# Substitutions in a minibinder against an HNH endonuclease

The target was an HNH endonuclease from Actinomycetota, possibly a single domain of it.

Target sequence: MRRYVERVTKQRLHQPVFRSSVLRAYGRRCAVCAIAHGSLLDAAHIVPDSHELGEASVRNGLSLCKLHHAAFDSGIMGVRPDLTVQIRRDILEEVDGPMLRHGLQARHAQSLMVVPSRRAERPDTSLLSVAYERFTSRQAMA

Starting binder sequence: GKITAKEFFDALKELDRLFAEAAENGEDFAEAFLRNPDTGRRLFRLFFESFDDDDDDEDYDEEEDMEAFAQWMQRLAS

Predicted complex (target, then binder):
Amino acid sequence: MRRYVERVTKQRLHQPVFRSSVLRAYGRRCAVCAIAHGSLLDAAHIVPDSHELGEASVRNGLSLCKLHHAAFDSGIMGVRPDLTVQIRRDILEEVDGPMLRHGLQARHAQSLMVVPSRRAERPDTSLLSVAYERFTSRQAMA
Amino acid sequence: GKITAKEFFDALKELDRLFAEAAENGEDFAEAFLRNPDTGRRLFRLFFESFDDDDDDEDYDEEEDMEAFAQWMQRLAS
Repeated sequence: MRRYVERVTKQRLHQPVFRSSVLRAYGRRCAVCAIAHGSLLDAAHIVPDSHELGEASVRNGLSLCKLHHAAFDSGIMGVRPDLTVQIRRDILEEVDGPMLRHGLQARHAQSLMVVPSRRAERPDTSLLSVAYERFTSRQAMA
Repeated sequence: GKITAKEFFDALKELDRLFAEAAENGEDFAEAFLRNPDTGRRLFRLFFESFDDDDDDEDYDEEEDMEAFAQWMQRLAS
């Protein structure tokens, strides 16, 4: 409880500025599917703020819709340092309906559809490397 | 808290089942999603509340956000 209260307080002090900065940098679109509906978008941390390298900066952010944010945070979707989307192997091997196929499987091995036009606001390659290593470790354990 | 990989994948399976039901009934997905209040609200809250629990004082129209979510999933899946 005490840790949760401290974390929530810190996040509230920084989250509105982080969110607005990340979404603006990505033109208020999801980096993966390009949906341009603000109420469906989140600013995801590439490296979580609980990590020593996690910071509330645009280069540590991805603008993601609710679906792709959930996939990213849950370890089903990763982003390589070269900005290529990777879907977890067991998810790629599933046979199911159109949300699985078009929402996730079709994005595998494709570049992000949207990145900031300003190079200085694009994801930090070192932070992507840290996050991607976590994705591959979680994939190996799946 | 955060959604787990299992919860996310199970939610995708439920969404795809709703797509199949909608097609069987001659409905679009958004109609099927909004007509299944128990399933629809649970799936909606799974995505909206696990990542952006509001500051309690935000006065969102949940029905509008549910509709936008359903329309977007339909577009994404097409």

All structures and outcomes described here were predicted by computation, not measured.

## A68L

Binder A68, in helix 4, touched target H37. Following A68L, the complex was predicted to be more stable, and this mutant became the running best. Leucine kept H37 and also reached target L40, probably adding hydrophobic packing beyond the reach of alanine's methyl group.

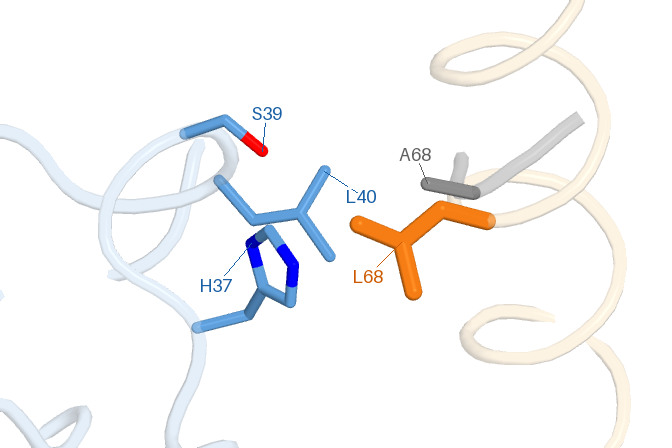
A68L beside target H37, S39 and L40, with the old side chain gray, the new one orange and target residues blue. In every panel, a dashed line is a polar contact in that particular model; the text follows the consensus of the predictions, so the two can differ.

## D16N+F51T

Binder D16, in helix 1, hydrogen-bonded to the backbone of target G97, M99 and L100, despite the nearby negative charge of target D96. Binder F51, in a loop, had no steady contact in the running best. D16N+F51T was predicted to make the binder looser and was dropped.

N16 lost the backbone bonds and touched only G97, while T51 hydrogen-bonded to target D42 and packed against H69 and A70. The loss at position 16 may have outweighed these gains, but the substitutions were not tested separately.

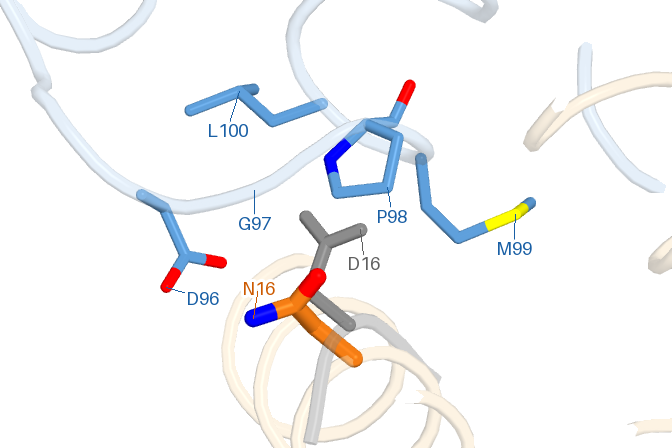
D16N beside target residues D96 through L100.

## F19H+A77Q

Binder F19 in helix 1 and A77 in helix 4 both rested on target P98 and M99. F19H+A77Q was predicted to be highly unfavorable for binding and was discarded. The mutant could not be placed reliably on the target. Polar side chains may suit this hydrophobic patch poorly, though either substitution could have been responsible.

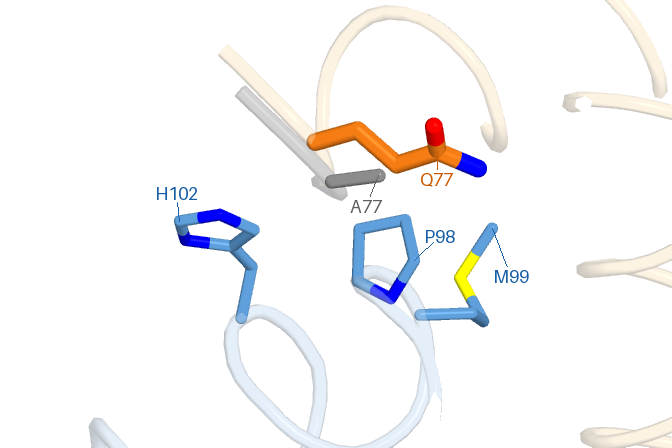
A77Q beside target P98, M99 and H102.

## L12I

Binder L12, in helix 1, packed against target M99 and L104. Predicted binding after L12I was stronger, so it joined A68L in the running best. Isoleucine retained both partners and added target L100. Branching closer to the backbone probably fitted this hydrophobic surface better.

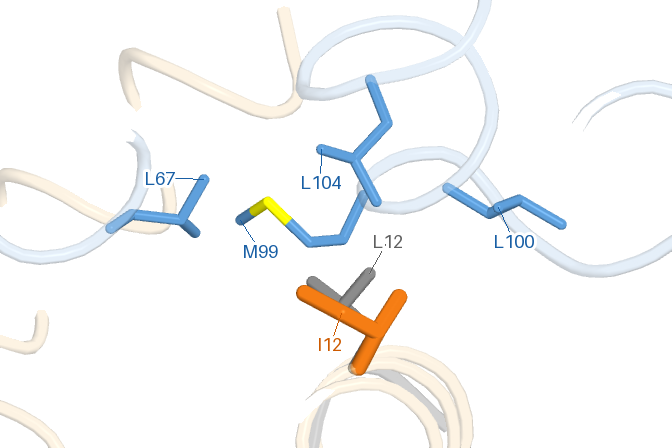
L12I beside target L67, M99, L100 and L104.

## F48Y

Binder F48, in helix 3, lay against target L40 and K66. Following F48Y, the modelled complex was about equally stable, and phenylalanine stayed. Tyrosine kept K66 and hydrogen-bonded to the backbone of target S39, but lost L40. The polar gain and hydrophobic loss may have cancelled.

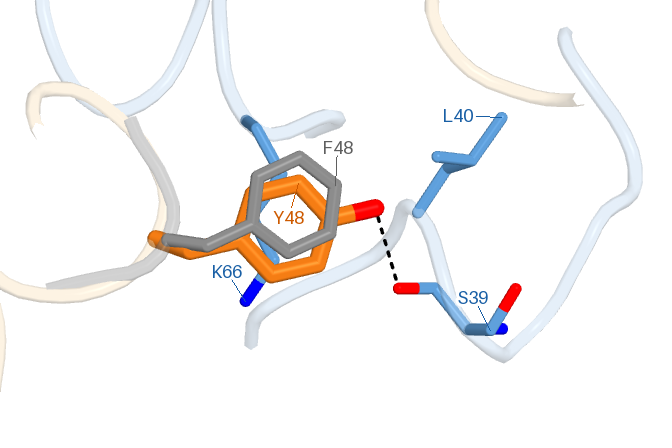
F48Y beside target S39, L40 and K66.

## F8L+D52Q

Binder F8, in helix 1, contacted target L67, A70, A71, I76 and L104, while D52, in a binder loop, had no steady partner. F8L+D52Q was predicted to give a tighter binder, and both substitutions entered the running best.

L8 retained only A70, A71 and I76, and Q52 made no lasting contact, so the contacts did not explain the gain. A smaller side chain may have eased crowding, or removing a negative charge may have helped, since D52 lay near target D42 in the starting design. Neither substitution could be credited alone.

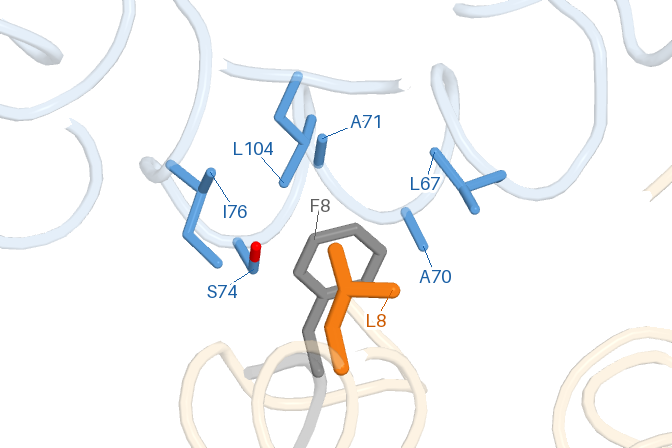
F8L beside target L67, A70, A71, S74, I76 and L104.

## D16M

Binder D16 lay along the target loop from D96 to M99 and still hydrogen-bonded to the backbone of G97, M99 and L100. D16M was predicted to be strongly unfavorable for binding and was rejected. No reliable binding arrangement emerged. Methionine cannot reproduce a carboxylate's hydrogen bonds, which suggested that they mattered more than any repulsion from D96.

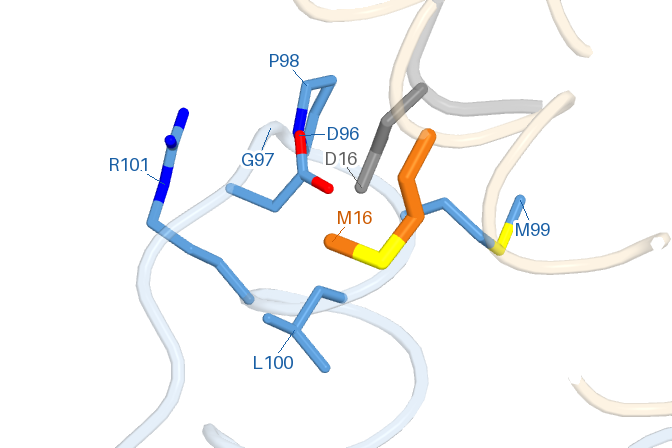
D16M laid onto the earlier design's pose, beside target residues D96 through R101.

## M73L

Binder M73, in helix 4, packed against target M99. Modelled binding after M73L was weaker, so methionine stayed. Leucine still touched M99, but neighboring contacts rearranged: binder W72 lost target K66, R75 lost I35 and L76 lost M99, while others formed. Flexible, unbranched methionine may have let this helix settle more comfortably.

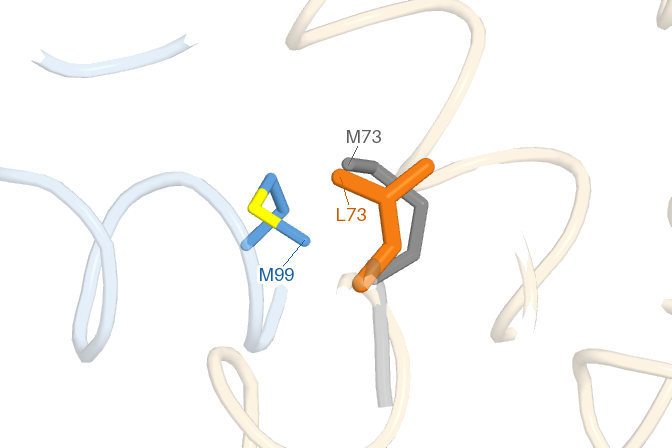
M73L beside target M99.

## F48W

Binder F48 still rested on target L40 and K66. Following F48W, the complex was computed to be less stable, and the running best stood. Tryptophan touched the same residues, so the contacts gave no clear explanation. Its double ring may have been too bulky for a site that accommodated phenylalanine and tyrosine.

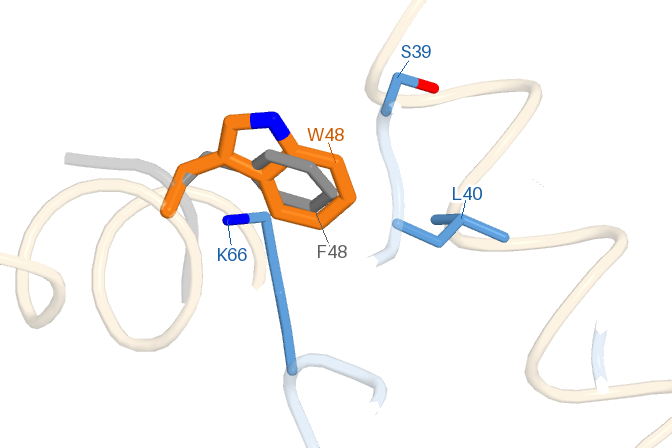
F48W beside target S39, L40 and K66.

## L68A

Binder L68 packed against target H37 and L40. L68A, a return to the starting residue, was predicted to loosen binding and was not kept. Alanine only grazed L40, supporting the idea that leucine's reach mattered here.

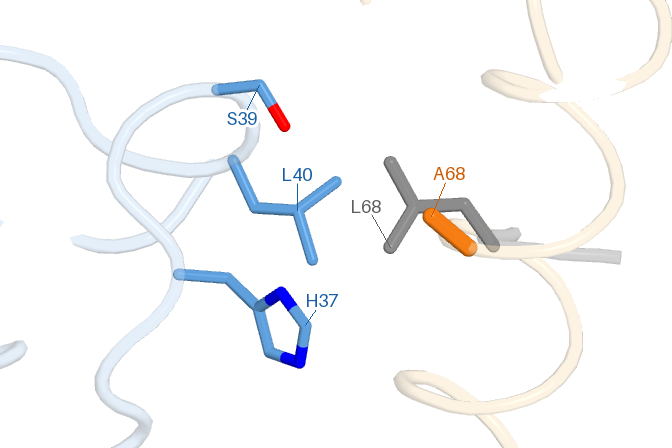
L68A beside target H37, S39 and L40.

## L76F

Binder L76, in helix 4, contacted target C33, L67 and M99. L76F was predicted to be unfavorable for binding, so leucine remained. Phenylalanine exchanged C33 for target H102 and G103, the binder shifted, and its A77 came away from target P98 and M99. The ring probably needed more room than the original arrangement allowed.

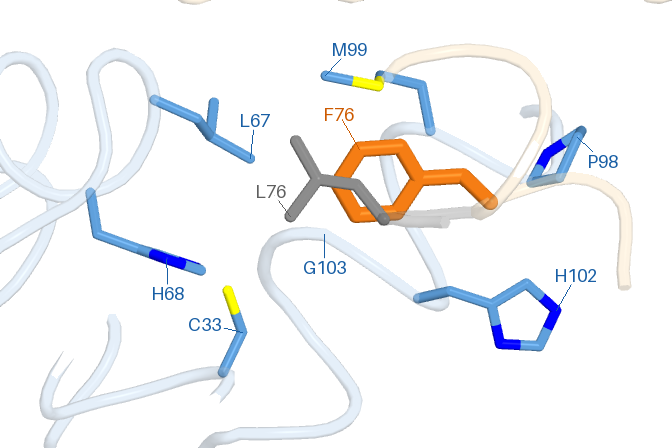
L76F beside target C33, L67, H68, P98, M99, H102 and G103.

## L15Q

Binder L15, in helix 1, touched target M99. Predicted binding after L15Q was much weaker, and the mutant was discarded. Glutamine still reached M99, but binder F19 lost its contact with that residue. A polar amide probably disrupted the hydrophobic cluster around the target's methionine, a cost that new contacts elsewhere did not repay.

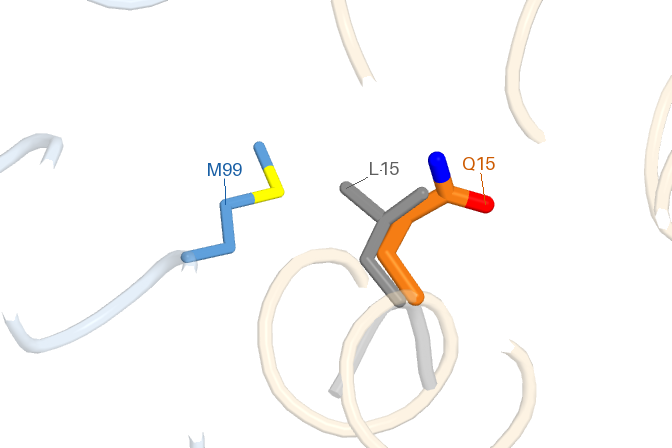
L15Q beside target M99.

## K13R+M73L

Binder K13, in helix 1, only brushed target D96, while binder M73 packed against target M99. Following K13R+M73L, the modelled complex was less stable, and neither substitution was kept. R13 made just glancing contact with target E94 and D96. L73 kept M99, but binder W72 and R75 again lost target K66 and I35, respectively. M73L had weakened predicted binding by itself, so it could have accounted for this result.

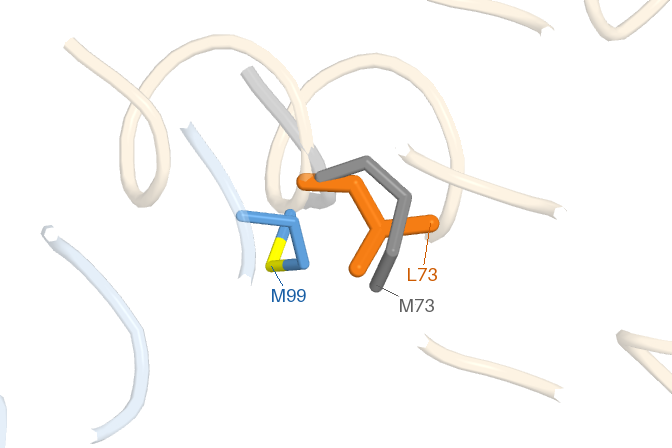
M73L, from the K13R+M73L mutant, beside target M99.

## L68I

Binder L68 lay against target H37 and L40. L68I was expected to make the binder looser than the running best, which kept leucine. Isoleucine touched the same residues, leaving the difference unexplained by contacts. Its branching may have fitted this spot, or the helix, less well.

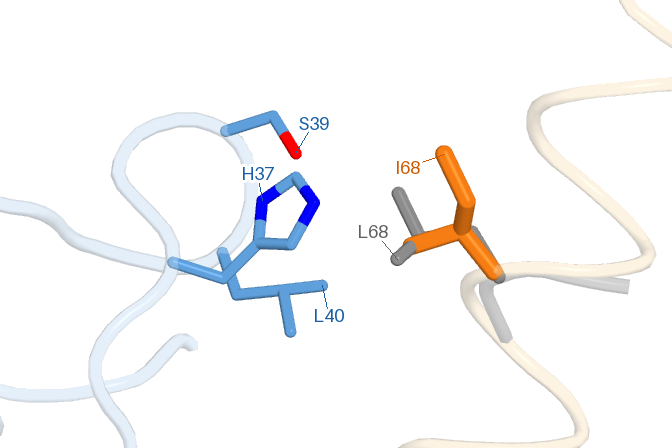
L68I beside target H37, S39 and L40.

## L68S

Binder L68 again started out packed against target H37 and L40. L68S was computed to be unfavorable for binding and was dropped. Serine hardly reached either residue. Being short and polar, it probably could not replace leucine's hydrophobic surface.

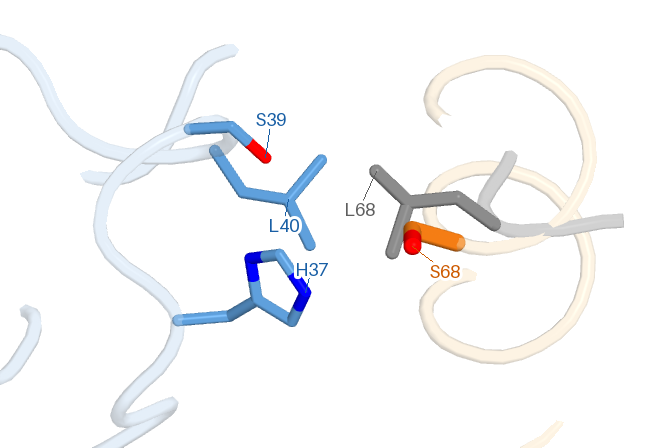
L68S beside target H37, S39 and L40.

## F48W+D59G

Binder F48 contacted target L40 and K66, whereas D59, in a binder loop, had no stable contact. Predicted binding after F48W+D59G was weaker, leaving the running best unchanged. W48 kept both partners, and G59 found none. The outcome resembled that of F48W alone, so glycine evidently did not offset the larger ring.

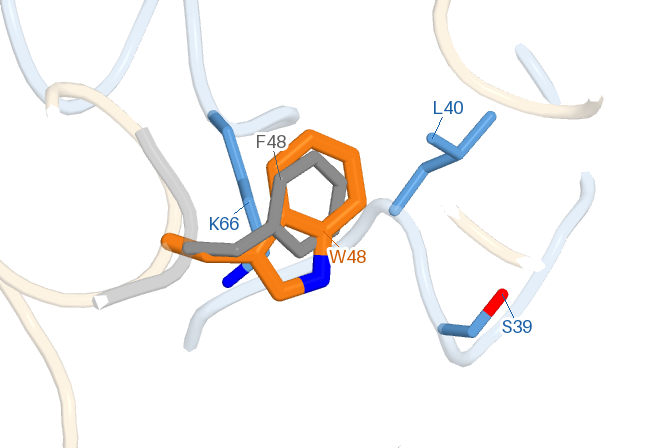
F48W, from the F48W+D59G mutant, beside target S39, L40 and K66.

## K2P

Binder K2, in the N-terminal loop, had no persistent contact with the target. Following K2P, the complex was predicted to be about as stable as before, and lysine stayed. Proline also found no partner, which probably explained why the change mattered so little.

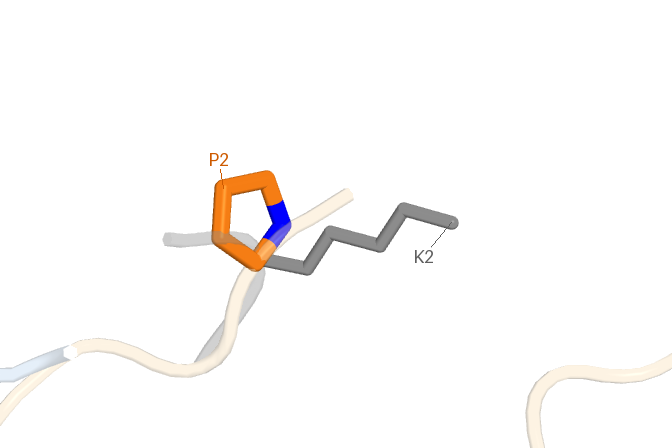
K2P, with no target residue close enough to be drawn.

## I12V

Binder I12 packed against target M99, L100 and L104. I12V was predicted to make the binder neither appreciably tighter nor looser, so isoleucine was retained. Valine lost L104 but kept M99 and L100. Both side chains branch at the beta carbon and reached L100, unlike the original leucine, suggesting that shape mattered more than length.

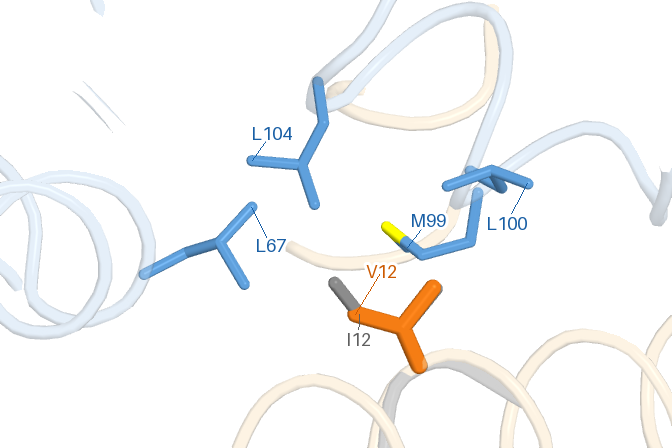
I12V beside target L67, M99, L100 and L104.

## F9L

Binder F9, in helix 1, rested on target I91 and E94. F9L was predicted to be unfavorable for binding and was not adopted. Leucine kept both partners, and binder K13 gained a salt bridge to target E94, so the contacts did not readily explain the decline. The broad aromatic ring may have covered this surface better.

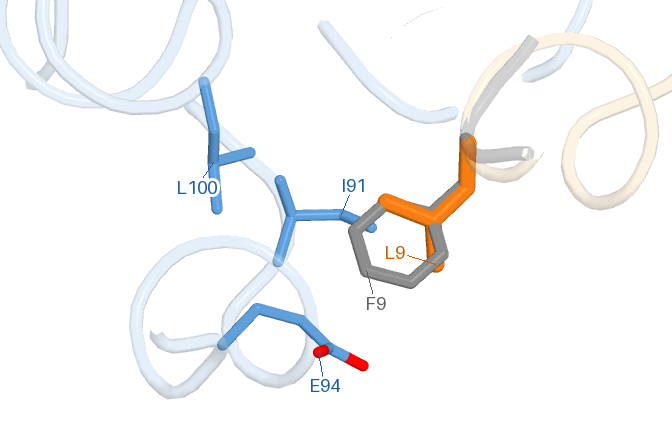
F9L beside target I91, E94 and L100.

## The final design

The best design overall carried F8L+L12I+D52Q+A68L. It was predicted to bind far better than the starting design, with a confidently modelled interface.

Final binder sequence: GKITAKELFDAIKELDRLFAEAAENGEDFAEAFLRNPDTGRRLFRLFFESFQDDDDDEDYDEEEDMELFAQWMQRLAS

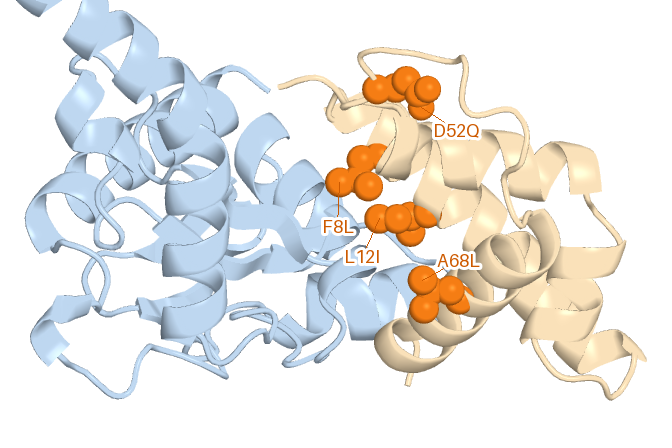
The final complex, with the target pale blue, the binder pale orange and side chains that differ from the start as orange spheres.

## What the predictions favored for this target

The predictions favored hydrophobic packing around target P98, M99 and L100, together with aspartate at binder position 16 to hydrogen-bond to the target backbone. In the surrounding binder cluster, the preferred residues were isoleucine or valine at 12, leucine at 15 and 76, and methionine at 73. Binder F19 and A77 completed it, although they were only changed together.

Near target H37, L40 and K66, the models favored leucine at binder position 68 and phenylalanine or tyrosine at 48. Binder F47 and W72 also packed on this side but were never varied. Phenylalanine outperformed leucine at binder position 9, against target I91 and E94. Leucine at 8 and glutamine at 52 were supported only as a pair.

The predictions argued against replacing binder D16, bringing polar side chains into the cluster around target M99, enlarging binder positions 48 and 76 to tryptophan and phenylalanine, respectively, or shortening position 68. Even similar hydrophobic residues were not always interchangeable: isoleucine was favored over leucine at binder position 12, but the preference was reversed at 68.